Biochemist: Which surface of the target, a bacterial anti-sigma factor antagonist, does this nanobody cover?

Structural biologist: A mostly helical patch, with hydrophobic side chains bordered by charged ones. Every structure and binding effect we discuss is computed rather than measured.

Biochemist: Here are the sequences, each numbered sequentially rather than by an antibody scheme.

Target: MQVQESKKGTVLVVAPRGRLDASTAGEFQRRLSASIDGGETRILLDFSDLTNISSAGLRTLLAAAKRLQGRNGQFAICGLRENVASAFKRSGFHEIIKIFPDESAALASYI

Starting nanobody: DVQLQASGGGSVQAGGSLRLSCVASQNLPSDASLGWYRQVPGSQRERVALILLGFTNYAGSVEGRFTISRDNAKNSIYLQMNNLKPEDSAVYYCRAYYGEEYWGQGTQVTVSS

Predicted starting complex, target first:
Amino acid sequence: MQVQESKKGTVLVVAPRGRLDASTAGEFQRRLSASIDGGETRILLDFSDLTNISSAGLRTLLAAAKRLQGRNGQFAICGLRENVASAFKRSGFHEIIKIFPDESAALASYI
Amino acid sequence: DVQLQASGGGSVQAGGSLRLSCVASQNLPSDASLGWYRQVPGSQRERVALILLGFTNYAGSVEGRFTISRDNAKNSIYLQMNNLKPEDSAVYYCRAYYGEEYWGQGTQVTVSS
Repeated sequence: MQVQESKKGTVLVVAPRGRLDASTAGEFQRRLSASIDGGETRILLDFSDLTNISSAGLRTLLAAAKRLQGRNGQFAICGLRENVASAFKRSGFHEIIKIFPDESAALASYI
Repeated sequence: DVQLQASGGGSVQAGGSLRLSCVASQNLPSDASLGWYRQVPGSQRERVALILLGFTNYAGSVEGRFTISRDNAKNSIYLQMNNLKPEDSAVYYCRAYYGEEYWGQGTQVTVSS
């Protein structure tokens, strides 16, 4: 799984490509944890190139959200493909984490 | 189809505690969003607590006083309610969501001052 990162103002934008599943979730979780522990408090996940997510992937996102919540941080997701959006809806994940249609909408929500 | 049976409600004085239980008729998937909601007459149901894949979340009004838990072996969800206040009086419903929404029939909680 390839991951691109960029900084938009104070927001770290993390854009994974491919699958976030049991085979990739551990490394993605370590990457997000390292960024948060390194001081990033405003994170946006751009999932426009994410093709699939599993329960292991969902747990990784919940862990990051909880870690940021403890630091008064902000965490959101944007650009979901239809099948990933359906996985979020099936599990009820969308009731917990803020989701935006695209990067511009999400960035407008950060202060 | 899963059926949810909520129990454990009752009357208690302010400051007291209650433990609600919700038993599912069959195993719930590990990625099911499970929760407790409450409703007073004339209002919409509000989410009180949620558990999803080990992550828990609470309404601000109950944070620190209520604890949700899940026992997979018993197909059960619990809500421990401590330091109860009169404004906690409501019918409490358990909910399971995994593609579709399933509700228990509710259990009444009444907190007197």

How do they meet?

Structural biologist: The binder's CDR2 lays Leu50, Leu52, Leu53 and Phe55 over a hydrophobic area that includes target Leu58, Leu62, Phe93 and Ile96. CDR3 hydrogen-bonds to the target backbone at Lys89 and Arg90, while binder Arg47 and Arg95 form salt bridges with target Glu95.

Biochemist: That design is our parent sequence until a mutant improves on it. Tighter or looser binding after Asp31→Asn with Tyr98→Arg?

Structural biologist: Looser, the prediction says. In CDR1, residue 31 grazes target Ser91 before, and Ser55 too afterwards. In CDR3, residue 98 only brushes target Arg90 either way. An arginine there might be repelled, but these faint contacts explain little, and neither mutation is isolated.

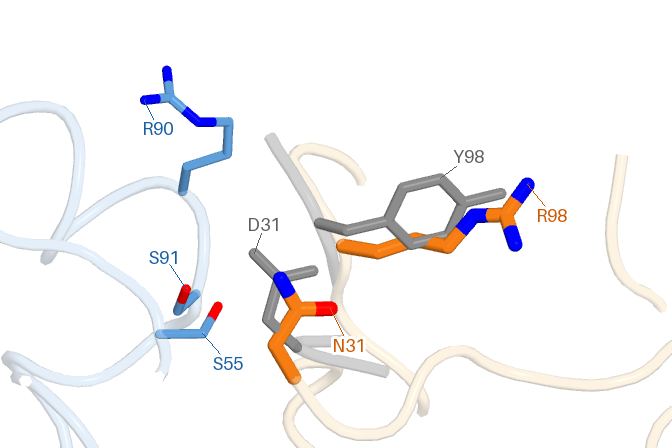
Asp31→Asn and Tyr98→Arg near target Ser55, Arg90 and Ser91, with old side chains gray, new ones orange and target residues blue. Dashes in these pictures mark polar contacts in a single prediction; the description keeps to bonds found in a majority of the models.

Biochemist: Would you expect Ser33→Thr with Phe55→His to help the binder engage the target?

Structural biologist: No, it should hinder engagement badly. Thr33 in CDR1 gains a hydrogen bond to the backbone of target Ser91. But where Phe55 lay against target Leu62, Lys66 and Ile96, histidine keeps only Leu62, and binder Leu50 and Leu52 lose Ile96 too. The smaller, more polar ring may cover this area poorly, though both mutations could contribute.

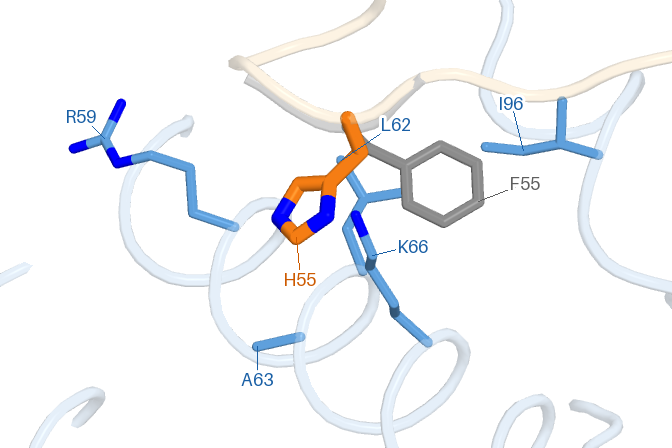
Phe55→His beside target Leu62, Lys66 and Ile96.

Biochemist: Is Phe55→Tyr with Tyr97→Lys likely to strengthen binding?

Structural biologist: Yes, likely, and both enter the parent sequence. Tyrosine keeps the phenylalanine's contacts and adds target Ala65. In CDR3, Lys97 gives up a hydrogen bond to the backbone of target Lys89 and only skims that region, while binder Tyr98 settles against target Arg90. The credit belongs to the pair.

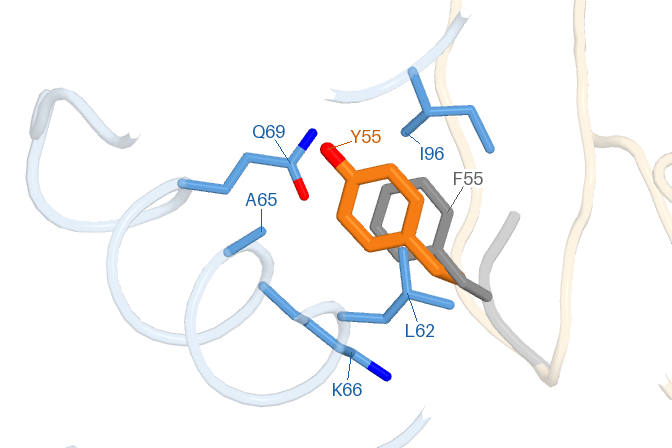
Phe55→Tyr among target Leu62, Ala65, Lys66, Gln69 and Ile96.

Biochemist: For Leu53→Glu, which way does binding move?

Structural biologist: Downward: predicted binding deteriorates. Leucine rests on target Leu58, Arg59 and Leu62. Glutamate makes a salt bridge with Arg59 but loses Leu58, and binder Glu101 ends up near the like-charged target Glu95. The new ion pair apparently cannot repay the lost hydrophobic contact.

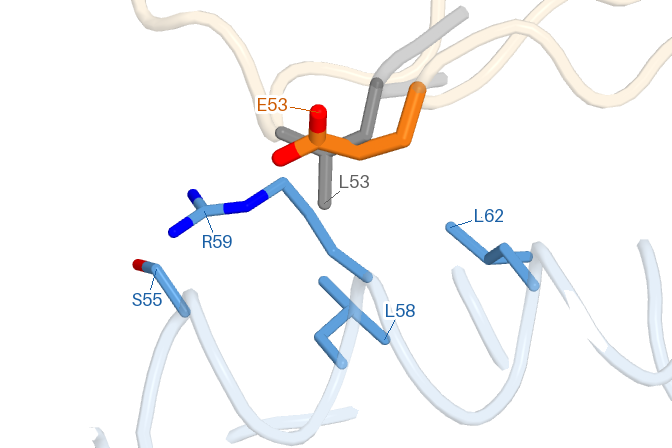
Leu53→Glu beside target Leu58, Arg59 and Leu62.

Biochemist: Is Leu53→Asp a neutral change as far as binding goes?

Structural biologist: No, it's predicted to be very detrimental. Target Leu58 is lost again and the same like charges approach, this time with no salt bridge. The shorter acid probably brings a charge against a greasy surface without compensation.

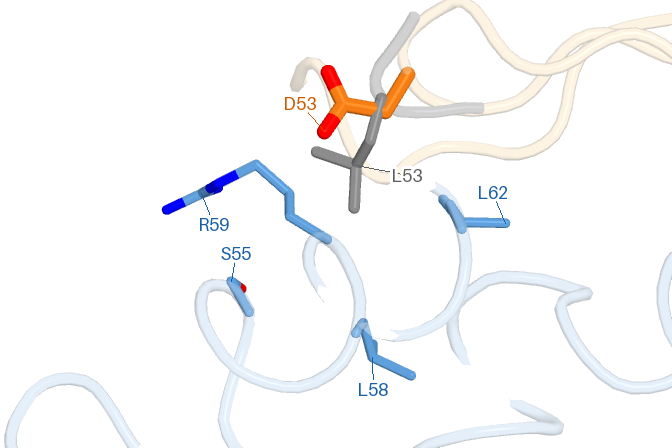
Leu53→Asp beside target Leu58, Arg59 and Leu62.

Biochemist: Tighter or looser after Ser33→Thr alone?

Structural biologist: Tighter in the model, so it joins the parent sequence. Serine has a backbone-to-backbone hydrogen bond with target Ser91. Threonine keeps it, adds hydrogen bonds to the backbone of Ser91 and Gly92, and nestles against Gly92 and Ile96. Its extra methyl plausibly fills space and steadies the hydroxyl. This also points to histidine as the trouble in the earlier pair, although the parent sequence differed then.

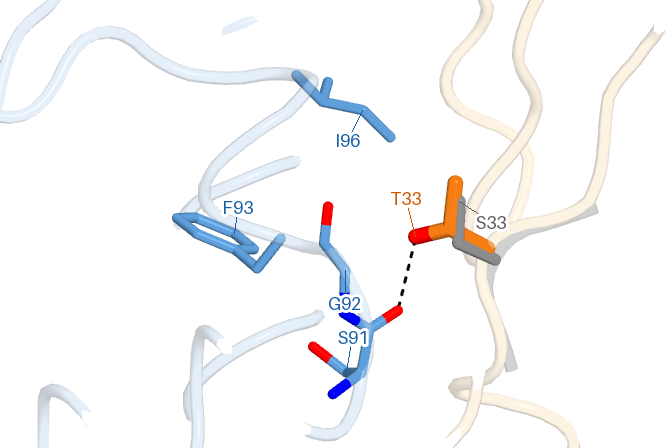
Ser33→Thr next to target Ser91, Gly92 and Ile96.

Biochemist: Would you expect Glu100→Arg to help?

Structural biologist: No, predicted engagement seems unaffected. Neither side chain at this CDR3 position has a lasting contact with the target, which probably explains why reversing the charge matters so little. Glu100 stays.

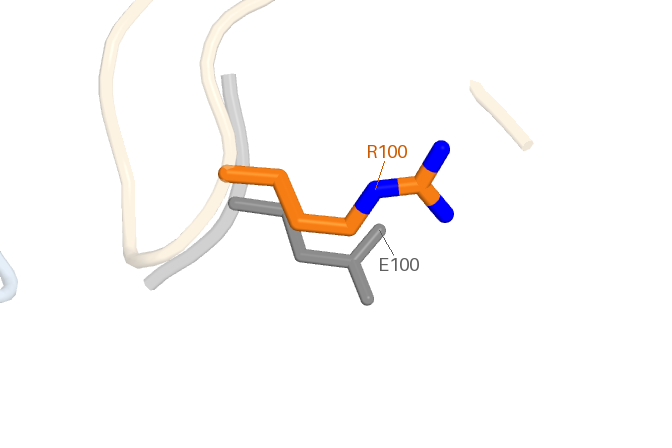
Glu100→Arg, with no target residue close enough to be drawn.

Biochemist: Is Leu52→Ile likely to strengthen binding?

Structural biologist: No, it probably weakens it. Isoleucine still touches target Leu62, Phe93 and Ile96, and adds Ser91. However, binder Thr33 loses hydrogen bonds to target Ser91 and Gly92, and binder Asp31 loses one to target Ser55, despite gains elsewhere around target Glu95. Branching nearer the backbone may nudge CDR1 out of place.

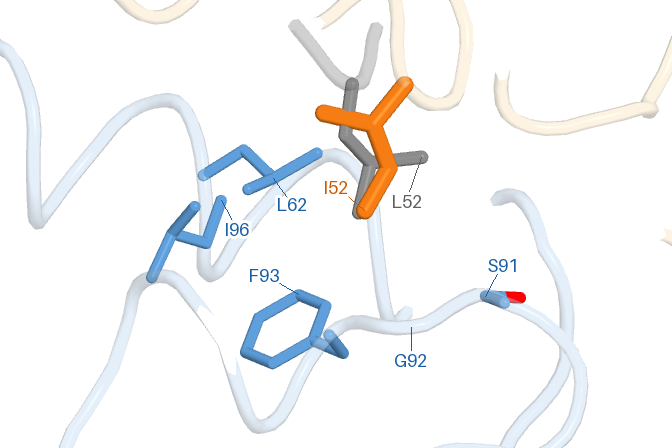
Leu52→Ile among target Leu62, Ser91, Phe93 and Ile96.

Biochemist: In which direction does Gly99→Phe take binding?

Structural biologist: Steeply downward, as computed. This CDR3 residue keeps its backbone hydrogen bond with target Arg90, and the ring adds packing there, while binder Tyr98 loses contact with target Ser91. The bulky ring may strain the loop, but the contacts hardly account for so large a drop.

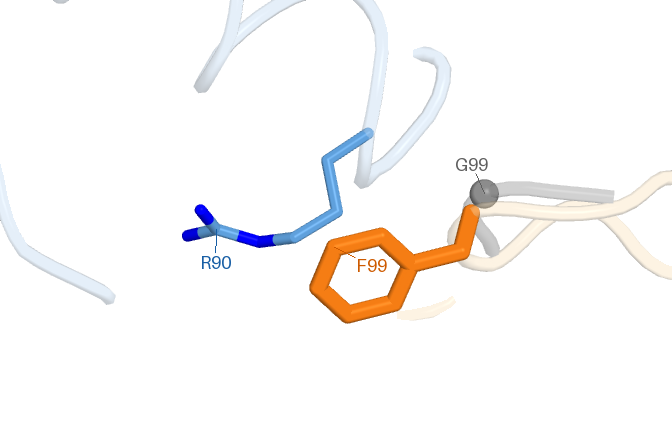
Gly99→Phe beside target Arg90.

Biochemist: Is Leu53→Val with Arg95→His neutral?

Structural biologist: No, the model finds it severely detrimental. Valine retains target Arg59 but no longer reaches Leu58 or Leu62. In CDR3, histidine loses the arginine's salt bridge with target Glu95, and binder Thr33 also slips off target Gly92. Either shortened side chain could be responsible.

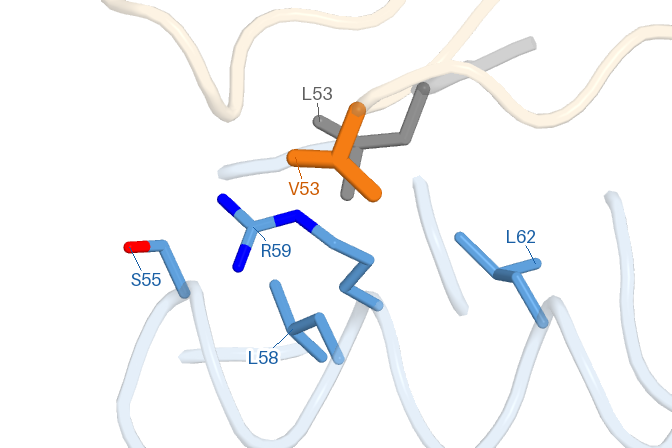
Leu53→Val near target Leu58, Arg59 and Leu62.

Biochemist: Tighter or looser with Leu52→Phe and Gly54→Pro?

Structural biologist: Much looser, by prediction. Phenylalanine keeps target Leu62 and Ile96 but trades Phe93 for Leu58 and Arg59. Proline touches Arg59, where glycine had no regular contact, and binder Thr33 loses its hold on target Ile96 and its hydrogen bond to Gly92. A larger ring, a stiffer backbone or both may reseat CDR2.

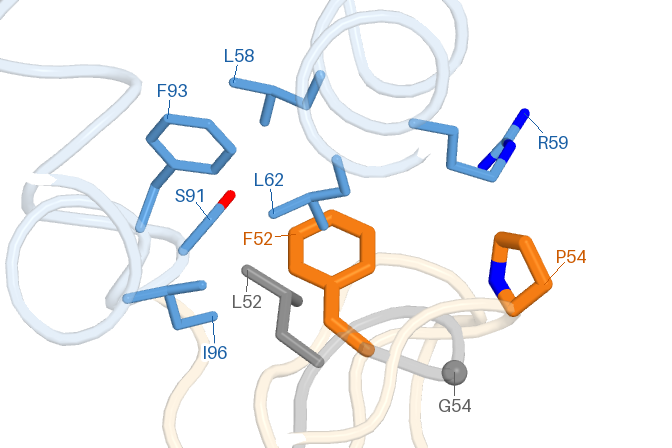
Leu52→Phe and Gly54→Pro against target Leu58, Arg59, Leu62, Phe93 and Ile96.

Biochemist: Should Gly99→Gln help the binder engage?

Structural biologist: No, engagement looks unchanged in the prediction, so glycine stays. The backbone bond to target Arg90 survives. Binder Arg47 gains a hydrogen bond to target Glu95, while binder Leu50 loses packing. The position evidently can take a side chain, and a flexible, polar one may be easier to accommodate than a ring.

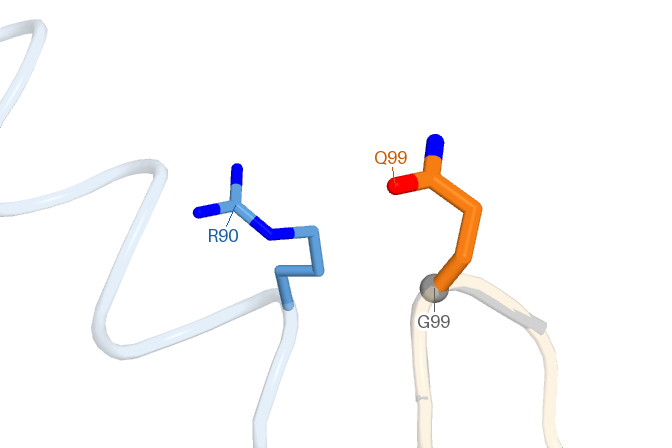
Gly99→Gln beside target Arg90.

Biochemist: Is Ser30→Asn with Tyr55→Phe likely to strengthen binding?

Structural biologist: No, probably neutral, and neither is kept. Residue 30 in CDR1 stays clear of the target. Phenylalanine covers target Leu62, Ala65, Lys66 and Ile96 as tyrosine does, exchanging Ile97 for Gln69. That suggests the ring matters more than its hydroxyl.

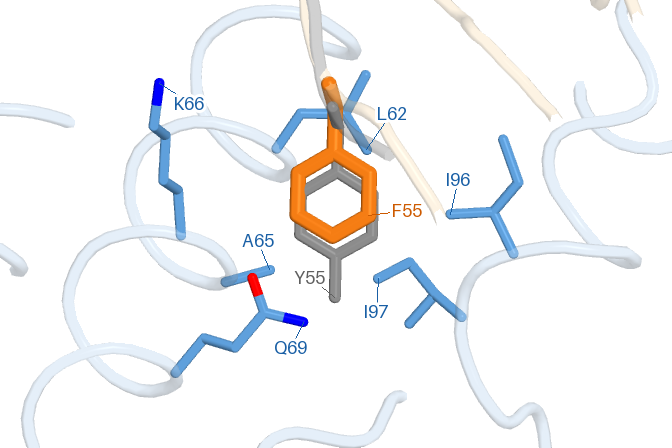
Tyr55→Phe among target Leu62, Ala65, Lys66, Gln69, Ile96 and Ile97.

Biochemist: And the direction for Tyr55→Asn?

Structural biologist: Sharply downward for predicted binding. Of the tyrosine's partners, only target Leu62 remains, and binder Asp31 and Thr33 lose hydrogen bonds. As with histidine, a smaller polar side chain seems unable to span this surface.

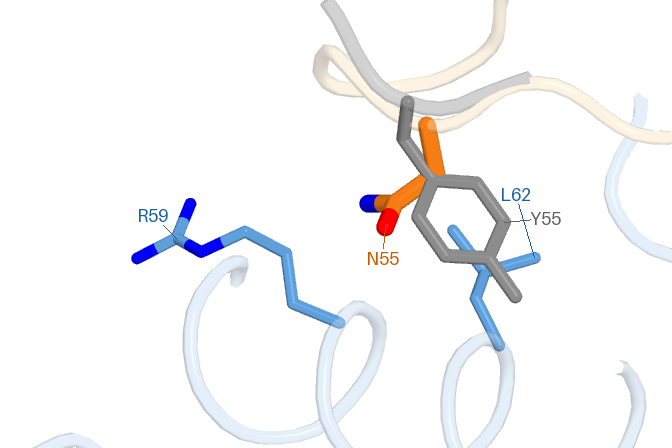
Tyr55→Asn near target Arg59 and Leu62, with the old binder laid onto the new pose.

Biochemist: Is Thr33→Ile with Gly99→Leu a neutral change?

Structural biologist: No, it's expected to be highly detrimental. Isoleucine has no hydroxyl and loses all the threonine's hydrogen bonds, keeping only packing on target Gly92. Leu99 loses the backbone bond to target Arg90. Binder Leu53 also leaves target Leu58 and Arg59, so the pose seems to shift, though I can't apportion the blame.

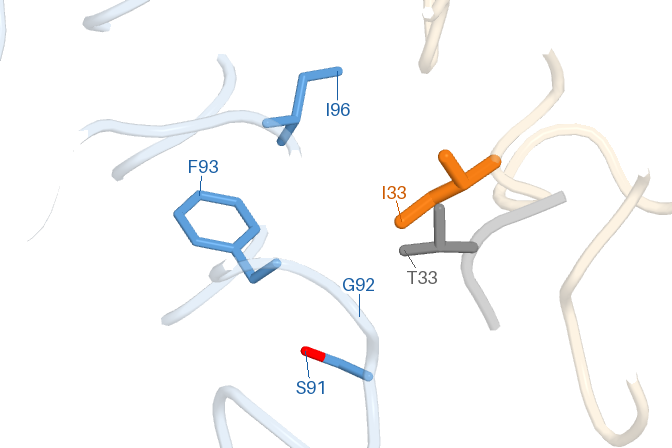
Thr33→Ile near target Ser91, Gly92 and Ile96.

Biochemist: Tighter or looser after Arg95→Pro?

Structural biologist: Far looser, in the model. The salt bridge with target Glu95 disappears, and binder Glu101 now sits close to that acid. Binder Tyr98 also loses a hydrogen bond to target Arg90. Losing the positive charge probably hurts, and proline may distort the base of CDR3 as well.

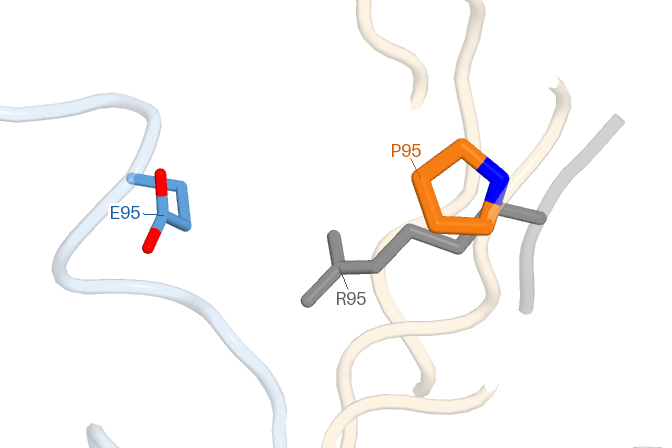
Arg95→Pro near target Glu95.

Biochemist: Would you expect Asn57→Glu to help?

Structural biologist: Yes, it should help, and it enters the parent sequence. In CDR2, asparagine grazes target Ile96, and glutamate grazes Gln69 too. Binder Lys97 gains packing on target Gly92, while Thr33 loses its contacts there and Asp31 loses its bond to target Ser55. The contacts don't explain the gain.

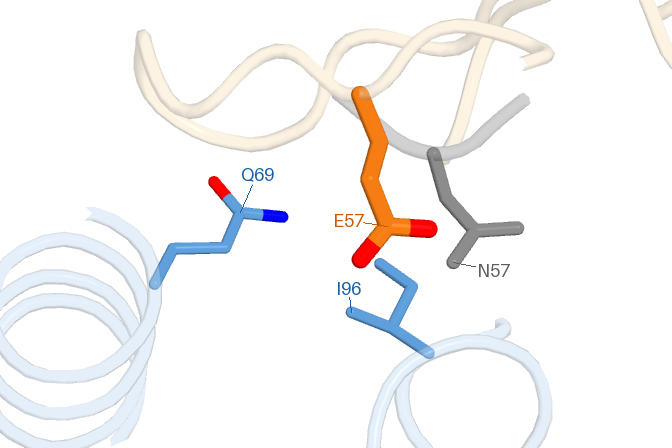
Asn57→Glu near target Gln69 and Ile96.

Biochemist: Is Asp31→Glu likely to strengthen binding?

Structural biologist: No, probably neutral, so aspartate stays. The longer glutamate rests against target Ser55, where aspartate only brushes Ser55 and Ser91. That contact is presumably too peripheral to matter.

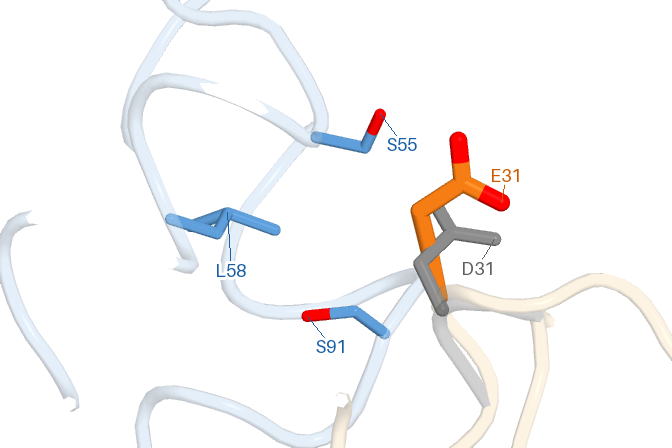
Asp31→Glu near target Ser55, Leu58 and Ser91.

Biochemist: Which design comes out best overall?

Structural biologist: The one carrying Ser33→Thr, Phe55→Tyr, Asn57→Glu and Tyr97→Lys. It is predicted to bind far better than the start, with a confidently modelled interface.

Final nanobody: DVQLQASGGGSVQAGGSLRLSCVASQNLPSDATLGWYRQVPGSQRERVALILLGYTEYAGSVEGRFTISRDNAKNSIYLQMNNLKPEDSAVYYCRAKYGEEYWGQGTQVTVSS

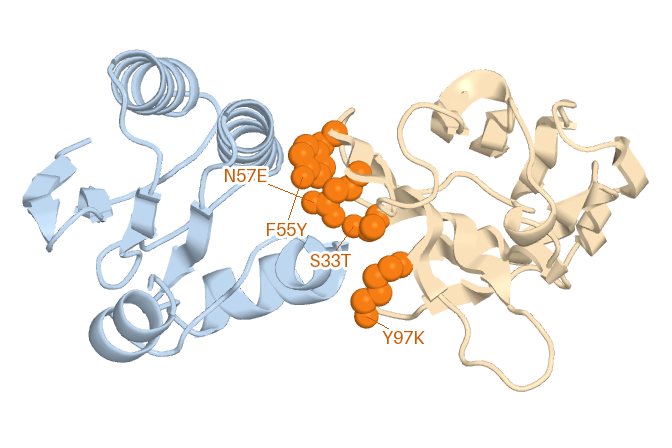
The whole final complex, with the target pale blue, the binder pale orange and side chains that differ from the start as orange spheres.

Biochemist: So what does this target want from a binder?

Structural biologist: The predictions favor hydrophobic cover over target Leu58, Leu62, Phe93 and Ile96, supplied by binder leucines at 50, 52 and 53 and tyrosine or phenylalanine at 55. Beside that, they favor threonine at binder 33, hydrogen-bonding to the backbone of target Ser91, and arginine at binder 95, pairing with target Glu95. Binder Tyr98 and the backbone of residue 99 hold target Arg90. Glu57 is favored for unclear reasons, and Lys97 is supported only as part of a pair.

They disfavor acids at binder 53, even with a salt bridge on offer, along with small polar residues at 55, isoleucine at 52, proline at 95 and phenylalanine at 99. An added contact counts for little if the hydrophobic cover or the neighboring hydrogen bonds pay for it.